Biochemist: The target is an HTH lysR-type domain-containing protein from Bacteroidota, and the binder is a nanobody. Residues are numbered sequentially along each chain.
Target sequence: MNYKIKSRIWIESENGVFLGEGRVRLLKAIADTGSLSKAASSLDMSYKKAWKLLDSINKTAKKPLVITSTGGKGGGGANLTSYGEKVIETFDTINQKCWEFLDNELKNISL
Starting nanobody: EVQLVESGGGVVQPGGSLRLSCVASRIVRRPRTMAWYRQTPGNQRDWLATIDLEDDTRYADSVKGRFTVSRDNAKNTVYLQMNSLRPEDTALYYCRDLWRDYWGQGTLVTVSS

Predicted complex (target, then binder):
């Protein structure tokens, strides 16, 4: 019998949830597509929900993670700031360290 | 869809060296956190090394001082330099992209006389 320990983490501030798996997925999709609309679509998420999540992230952040442009009639775009990229990489690194710890603990227990 | 392709595995004597490569099958616009793992039959994949966005590296105790992870962003390639190889390093070696949580198919390293 082969087991795997699973985990989920999130980061909170005094102002609420800053980052979690879902929010990081949205930020990565923005980075990959350059568009909040396309990012939302790729995650099977409404534009309104994606916008509210992004707004919530920016309100709990020390600096903006995403820069948007409205582009007027031609539409807008969205890109991560350098701060946003660093924060995502930090979150991914913490996750990997958690996975490493849990995998090692699993080797030392009997189930 | 991005795929990772490992290469550089083979048969080597104890004390020998190999360099593994991991190439993304499509152009990656930005560096990503990448990791190397290995797997022996009947066991889970064990973490070996990580290189982050800023090229800072981390290593498992079992390989620290013997293995070095590095990156060539121009070639979209991550390397694992393995020195002072031992029979217990015999395994299937994988690279992993943490951004998309993708794995390569693996490259076999055999360390034997």
């Amino acid at each position: 019998m082969n087991y795997k320990i699973k985990s989920r983490i999130w980061i909170e501030s005094e102002n609420g949830v800053f980052l979690g798996e879902g929010r990081v997925r949205l930020l990565k999709a923005i980075a990959d597509t350059g568009s909040l609309s396309k990012a939302a679509s790729s995650l099977d998420m409404s534009y309104k929900k994606a916008w509210k999540l992004l707004d919530s992230i920016n309100k709990t952040a020390k600096k903006p993670l995403v820069i948007t442009s409205t582009g007027g009639k031609g539409g807008g775009g969205a890109n991560l700031t350098s701060y946003g990229e660093k924060v995502i990489e930090t979150f991914d690194t913490i996750n990997q360290k958690c996975w490493e710890f849990l995998d090692n603990e699993l080797k030392n227990i009997s189930l | 869809e991005v795929q990772l392709v490992e290469s550089g595995g083979g048969v080597v004597q104890p004390g020998g060296s190999l360099r593994l490569s991991c190439v993304a099958s499509r152009i990656v616009r930005r560096p990503r956190t990448m990791a190397w793992y290995r797997q022996t039959p009947g066991n889970q994949r064990d973490w070996l090394a990580t290189i982050d966005l800023e090229d800072d590296t981390r290593y498992a105790d079992s390989v620290k001082g013997r293995f070095t992870v590095s990156r060539d962003n121009a070639k979209n390639t991550v390397y694992l330099q393995m020195n002072s190889l031992r029979p217990e390093d015999t395994a299937l070696y994988y690279c992993r992209d943490l951004w998309r949580d993708y794995w390569g198919q693996g490259t076999l390293v055999t360390v034997s006389s």

Structural biologist: Everything I say about structure or binding comes from computer-predicted complexes, judged at their modelled interfaces, and not from experiment.

Biochemist: Then take CDR3 first. Is the double substitution of arginine 96 to glycine and arginine 100 to tyrosine expected to increase the affinity of the binder for the target?

Structural biologist: No; a decrease is expected. The mutant gives up two positive charges, one for a residue with no side chain and one for an aromatic ring. Neither it nor the template is placed reliably on the target, so no contact explains the drop, and the two changes can't be separated. The starting sequence remains the template.

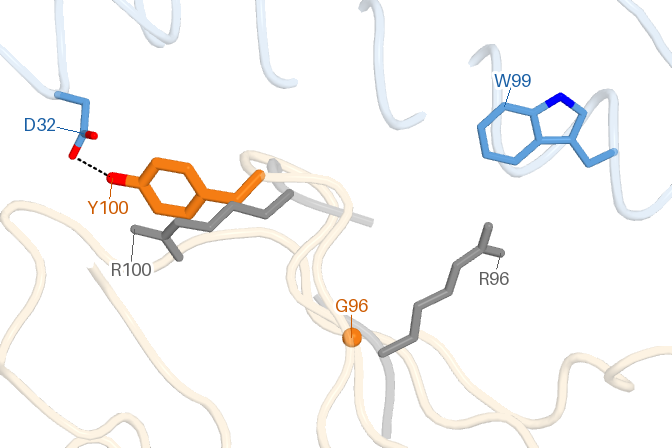
Close-up of arginine 96 to glycine and arginine 100 to tyrosine, with the old side chains in gray, the new ones in orange and target residues Asp32 and Trp99 in blue. Throughout, dashed lines are the polar contacts of just the one model drawn; the text follows the consensus of the predictions, so the two can differ.

Biochemist: Staying in CDR3 of that template, does the tryptophan 99 to phenylalanine mutant bind the target more or less avidly than the template?

Structural biologist: Less avidly, according to the prediction. The substitution keeps an aromatic side chain but makes it smaller and removes its ability to hydrogen-bond. Whether either property matters here can't be read from the models, because the binder still has no dependable position on the target. The template is unchanged.

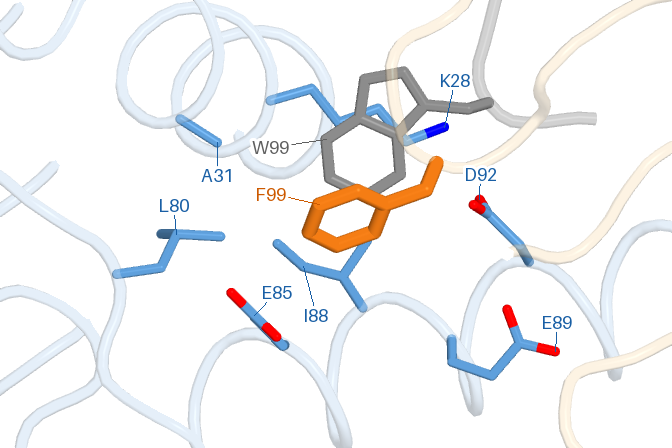
Close-up of tryptophan 99 to phenylalanine, with target residues including Lys28, Ala31, Ile88 and Glu89.

Biochemist: Now a pair across two loops: threonine 33 to proline in CDR1 and leucine 53 to isoleucine in CDR2. Do they favour or disfavour binding?

Structural biologist: Together they are predicted to disfavour it. Leucine to isoleucine only reshapes a greasy side chain, while threonine to proline removes a hydroxyl and stiffens the backbone. It is tempting to blame the proline, but the substitutions were made together and no trustworthy contacts are available to divide the blame. We keep the same template.

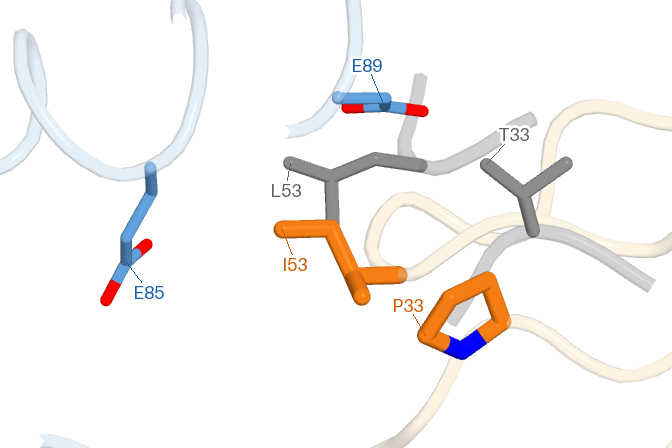
Close-up of threonine 33 to proline and leucine 53 to isoleucine, with target residues Glu85 and Glu89.

Biochemist: Consider two charged CDR2 residues. Is changing glutamate 54 to serine and arginine 58 to aspartate expected to raise the affinity?

Structural biologist: No; a decrease is expected. One substitution removes a negative charge and the other turns a positive charge negative. Again the modelled placement is too uncertain to show what either residue does, so the loss belongs to the pair. The starting sequence is still the template.

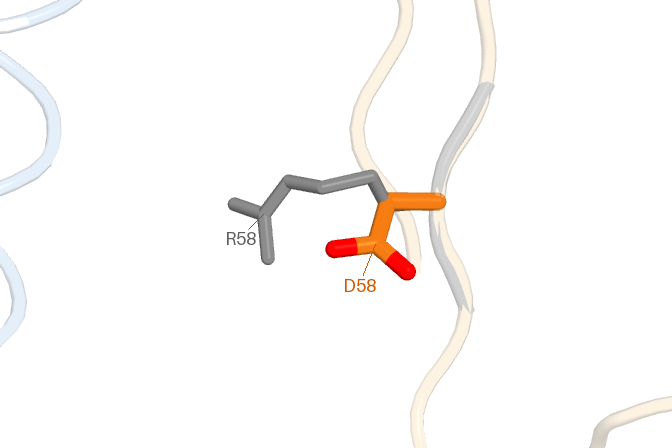
Close-up of arginine 58 to aspartate, with the old binder laid onto the new pose; no target residue is close enough to be drawn.

Biochemist: What about leucine 53 to serine, also in CDR2? Is this mutant more or less avid than the template?

Structural biologist: More avid, by prediction. The complex now settles into a usable arrangement, in which Ser53 hydrogen-bonds to the target's Glu89 through both its backbone and its side chain. A small polar residue probably suits this acidic neighbour better than a greasy one, although we have no reliable contacts for Leu53 to compare. The Ser53 mutant becomes the template.

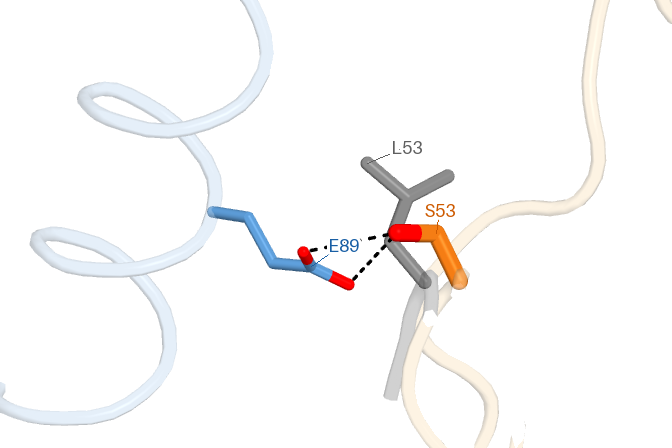
Close-up of leucine 53 to serine, with target residue Glu89.

Biochemist: On that new template, does arginine 58 to aspartate, this time alone, favour or disfavour binding?

Structural biologist: It is predicted to disfavour it, and strongly. In the template, Arg58 hydrogen-bonds to the target's Gln96 and lies against Lys97, despite their matching charges. With Asp58 the model loses its reliable placement altogether. Losing the long side chain that reaches Gln96 may contribute, but the mutant offers no contacts to confirm it. Arg58 stays.

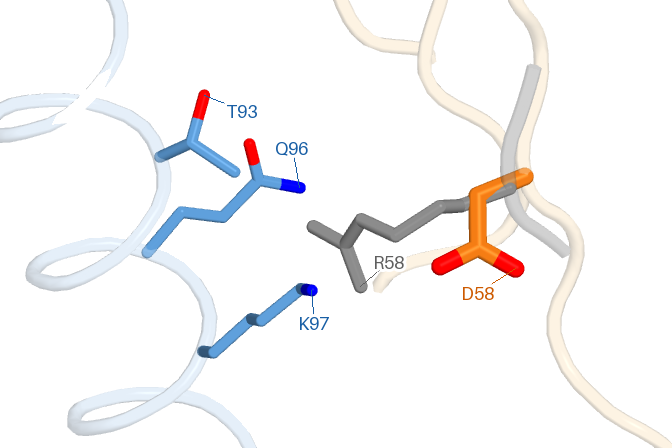
Close-up of arginine 58 to aspartate, with target residues Thr93, Gln96 and Lys97.

Biochemist: Next to Ser53 sits another acidic residue. Is aspartate 52 to leucine expected to increase the affinity?

Structural biologist: Yes, an increase is expected. Asp52 lies close to the target's Glu89, negative beside negative. Leu52 instead makes packing contact with that same glutamate. Relief of charge repulsion is the likely reason. The template now carries both Leu52 and Ser53.

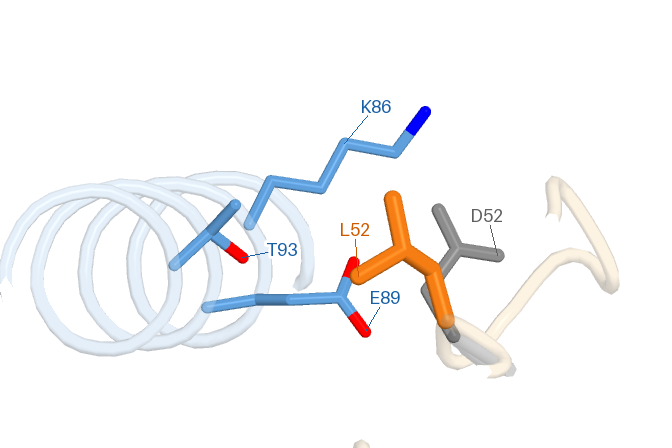
Close-up of aspartate 52 to leucine, with target residues Lys86, Glu89 and Thr93.

Biochemist: With contacts now visible, let me return to CDR3. Is the tryptophan 99 to phenylalanine mutant more or less avid than this template?

Structural biologist: Much less avid, the prediction says. Trp99 bonds through its backbone to the target's Lys28, packs against Lys28, Ala31 and Ile88, and hydrogen-bonds to Asp32. Phe99 keeps all of that except the bond to Asp32, which its side chain cannot make. That loss probably matters, since new contacts elsewhere, from Gln44 to the backbone of the target's Tyr3 and from Arg100 to Asp32, don't compensate. Trp99 stays.

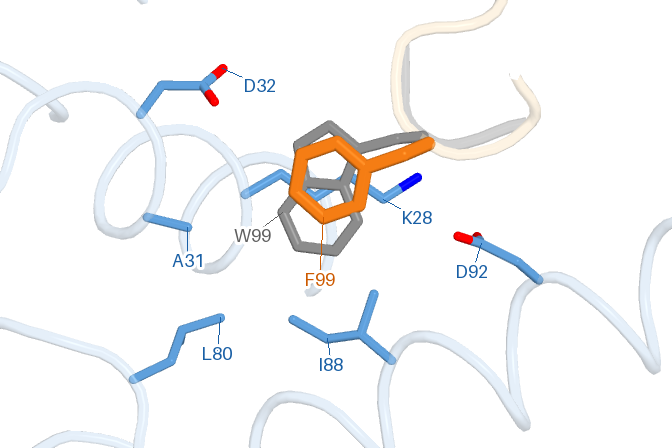
Close-up of tryptophan 99 to phenylalanine, with target residues including Lys28, Ala31, Asp32 and Ile88.

Biochemist: Asp32 on the target also faces CDR1. Does arginine 32 to tyrosine favour or disfavour binding?

Structural biologist: It is predicted to do neither. Arg32 forms a salt bridge with the target's Asp32, and Tyr32 makes no lasting contact in its place. Yet the mutant gains a hydrogen bond from Gln44 to Lys4 and one from the backbone of Leu98 to Lys28, which may offset the loss. The template keeps Arg32.

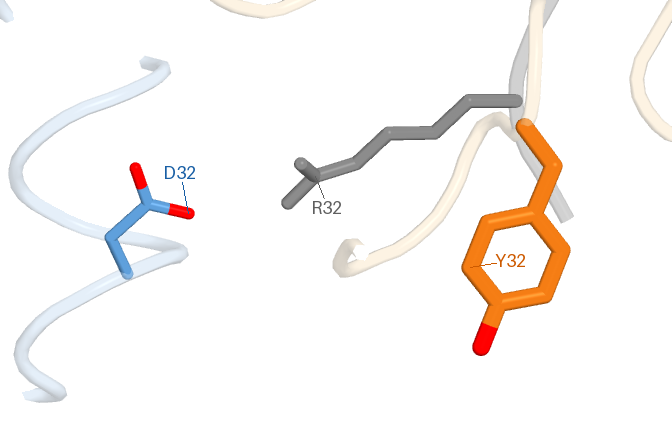
Close-up of arginine 32 to tyrosine, with target residue Asp32.

Biochemist: Could a longer polar side chain serve at position 53? Is serine 53 to glutamine expected to increase the affinity?

Structural biologist: No; no change is expected. Both residues hydrogen-bond to the target's Glu89 through the backbone. Gln53 exchanges serine's side-chain hydrogen bond for packing on Glu89, while Arg32 picks up a salt bridge with Glu85. The position seems to accept either polar residue. The template keeps Ser53.

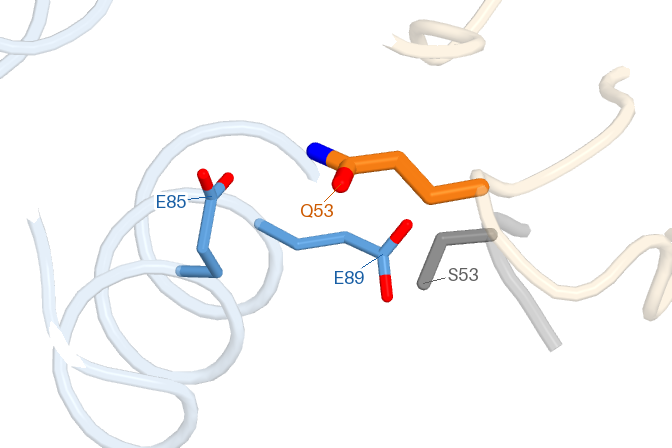
Close-up of serine 53 to glutamine, with target residues Glu85 and Glu89.

Biochemist: Here is a pair: arginine 29 to lysine in CDR1 with tryptophan 99 to phenylalanine in CDR3. Is the double mutant more or less avid than the template?

Structural biologist: Far less avid, by prediction. Arg29 makes no lasting target contact in the template, whereas Trp99 has the contacts with Lys28, Ala31, Asp32 and Ile88 already described. The double mutant has no reliable placement. Phenylalanine 99 alone was already costly on this same template, so it could account for much of the loss, but lysine 29 has yet to be judged by itself. Neither substitution is kept.

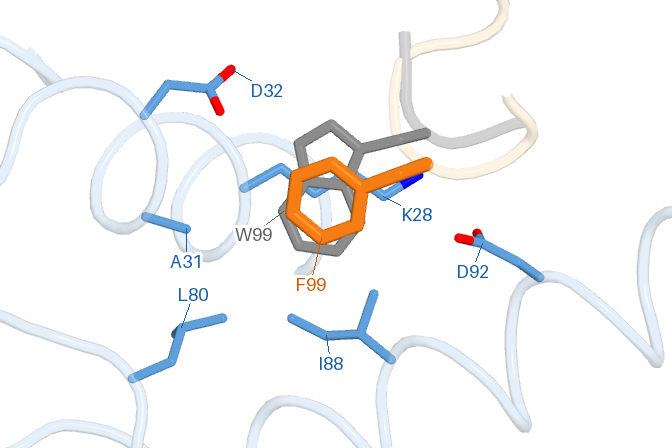
Close-up of the tryptophan 99 to phenylalanine part of the double mutant, with target residues including Lys28, Ala31, Asp32 and Ile88.

Biochemist: Then separate them. Does arginine 29 to lysine alone favour or disfavour binding?

Structural biologist: Neither, as far as the models show. The positive charge is retained, and neither Arg29 nor Lys29 holds a lasting contact with the target. This makes lysine 29 an unlikely main cause of the double mutant's loss. The template keeps Arg29.

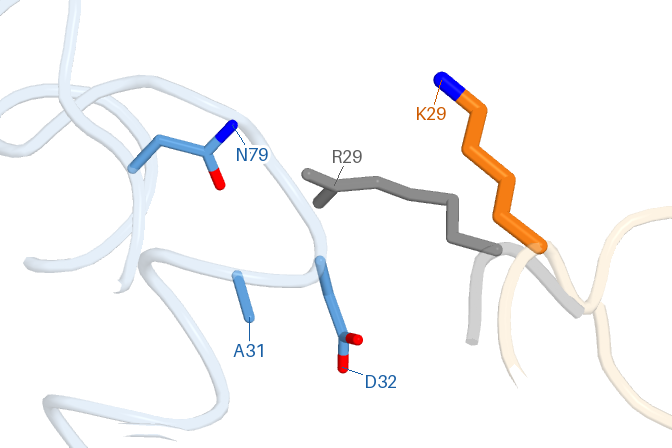
Close-up of arginine 29 to lysine, with target residues Ala31, Asp32 and Asn79.

Biochemist: And its neighbour? Is arginine 30 to leucine expected to increase the affinity?

Structural biologist: No; a large decrease is expected. Arg30 packs on the target's Glu85 and forms a salt bridge with it. Leucine has no charge to offer that glutamate, and the mutant's predicted placement is no longer reliable. Loss of the charge pairing is the probable reason. Arg30 stays.

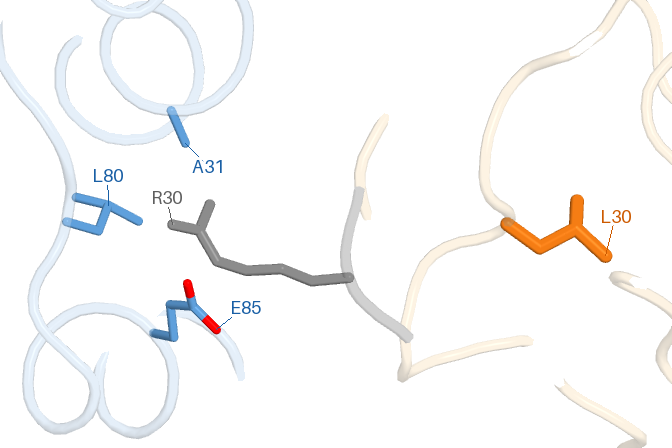
Close-up of arginine 30 to leucine, with the variant laid onto the earlier design's pose and target residues Ala31, Leu80 and Glu85.

Biochemist: Let me pair arginine 32 to tyrosine with aspartate 55 to glycine in CDR2. Is this mutant more or less avid than the template?

Structural biologist: More avid, by prediction. Tyr32 now hydrogen-bonds to the target's Asp92 and to the backbone of Ile88, and packs on Ile88, Glu89 and Asp92. Arg32 had only its salt bridge with Asp32. Position 55 touches nothing steadily before or after. Tyrosine 32 alone brought no gain, so the pairing seems to matter, but glycine 55 was never tested alone and the contacts don't reveal its role. Both substitutions enter the template.

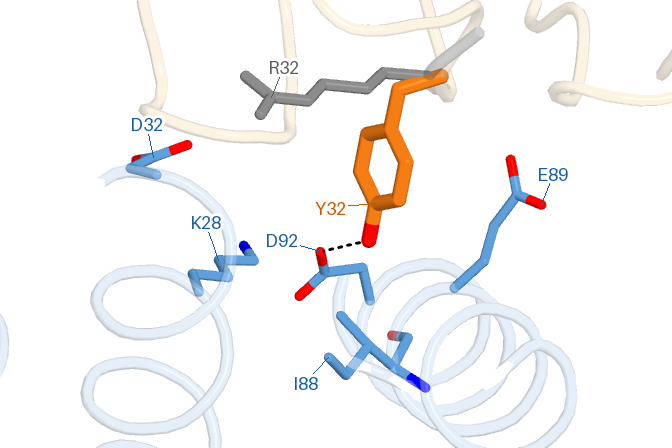
Close-up of arginine 32 to tyrosine, with target residues Lys28, Asp32, Ile88, Glu89 and Asp92.

Biochemist: On this updated template, does arginine 58 to aspartate favour or disfavour binding?

Structural biologist: Neither, by prediction. Arg58 now hydrogen-bonds to the target's Gln96, packs on Lys97 despite the like charge, and forms a salt bridge with Glu100. Asp58 gives those up for a salt bridge with Lys97, and binder Arg96 loses its packing on the target's Trp99. One charge pairing may roughly replace the other. The template keeps Arg58.

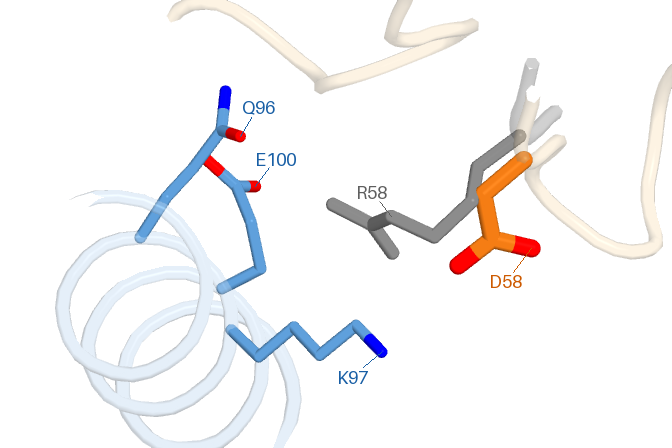
Close-up of arginine 58 to aspartate, with target residues Gln96, Lys97 and Glu100.

Biochemist: Is tryptophan 99 to phenylalanine expected to increase the affinity on this template?

Structural biologist: No; a decrease is expected. Trp99 here bonds to Lys28 through its backbone, hydrogen-bonds to Asp32, and packs on Lys28, Ala31 and Asp32. Phe99 loses both hydrogen bonds and packs on Lys28, Leu80, Glu85 and Ile88 as the whole binder shifts. Pro31 and Thr33 gain contacts, but Tyr32 loses its hydrogen bonds to Asp92 and the Ile88 backbone. Phenylalanine's inability to bond with Asp32 may again contribute. The template stands.

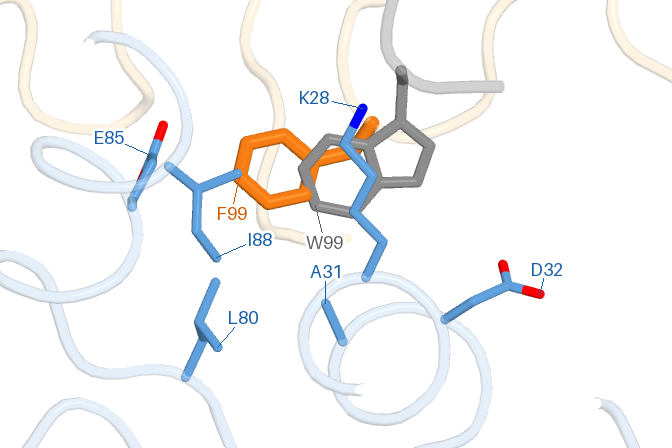
Close-up of tryptophan 99 to phenylalanine, with target residues including Lys28, Ala31, Asp32, Glu85 and Ile88.

Biochemist: So which design is the overall best?

Structural biologist: The one carrying tyrosine 32, leucine 52, serine 53 and glycine 55. It is predicted to be far better than the starting nanobody, though its modelled interface earns only moderate confidence.
Best design: EVQLVESGGGVVQPGGSLRLSCVASRIVRRPYTMAWYRQTPGNQRDWLATILSEGDTRYADSVKGRFTVSRDNAKNTVYLQMNSLRPEDTALYYCRDLWRDYWGQGTLVTVSS

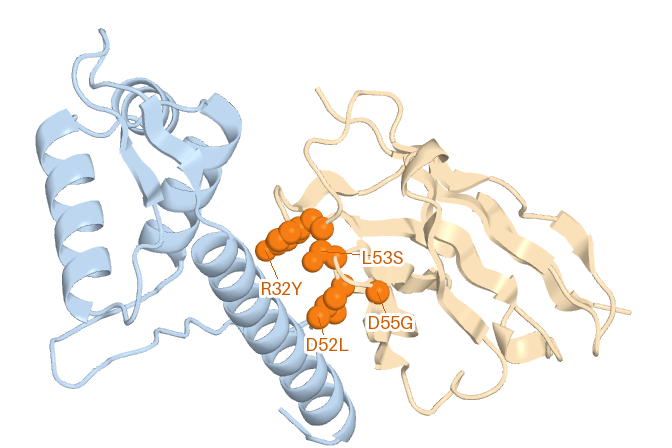
The whole final complex, with the target in pale blue, the binder in pale orange, and side chains that differ from the start as orange spheres.

Biochemist: What, then, does this target want from a binder?

Structural biologist: The predictions favour a binder that meets an acidic surface without adding negative charge against it. In CDR1, position 30 wants a positive side chain for Glu85; leucine fails badly there. Position 32 does best as tyrosine, reaching Ile88, Glu89 and Asp92, but only alongside glycine 55. Position 29 tolerates arginine or lysine.

In CDR2, position 52 should avoid a negative charge beside Glu89, and leucine works well. Position 53 favours a small or medium polar residue: serine improves on leucine, and glutamine matches serine. Position 58 depends on its surroundings. Aspartate is very costly on the Ser53 template but neutral in the best design, so arginine is the safer choice.

In CDR3, keep tryptophan 99, which combines aromatic packing with a hydrogen bond to Asp32. Phenylalanine is predicted to be worse in every background tried, once with lysine 29 alongside. Arg100 pairs with Asp32 and Arg96 packs on the target's Trp99 in the final model, so keeping both is sensible, though they were only replaced together. The same caution covers threonine 33, which hydrogen-bonds to Glu89 but was changed only in company with position 53.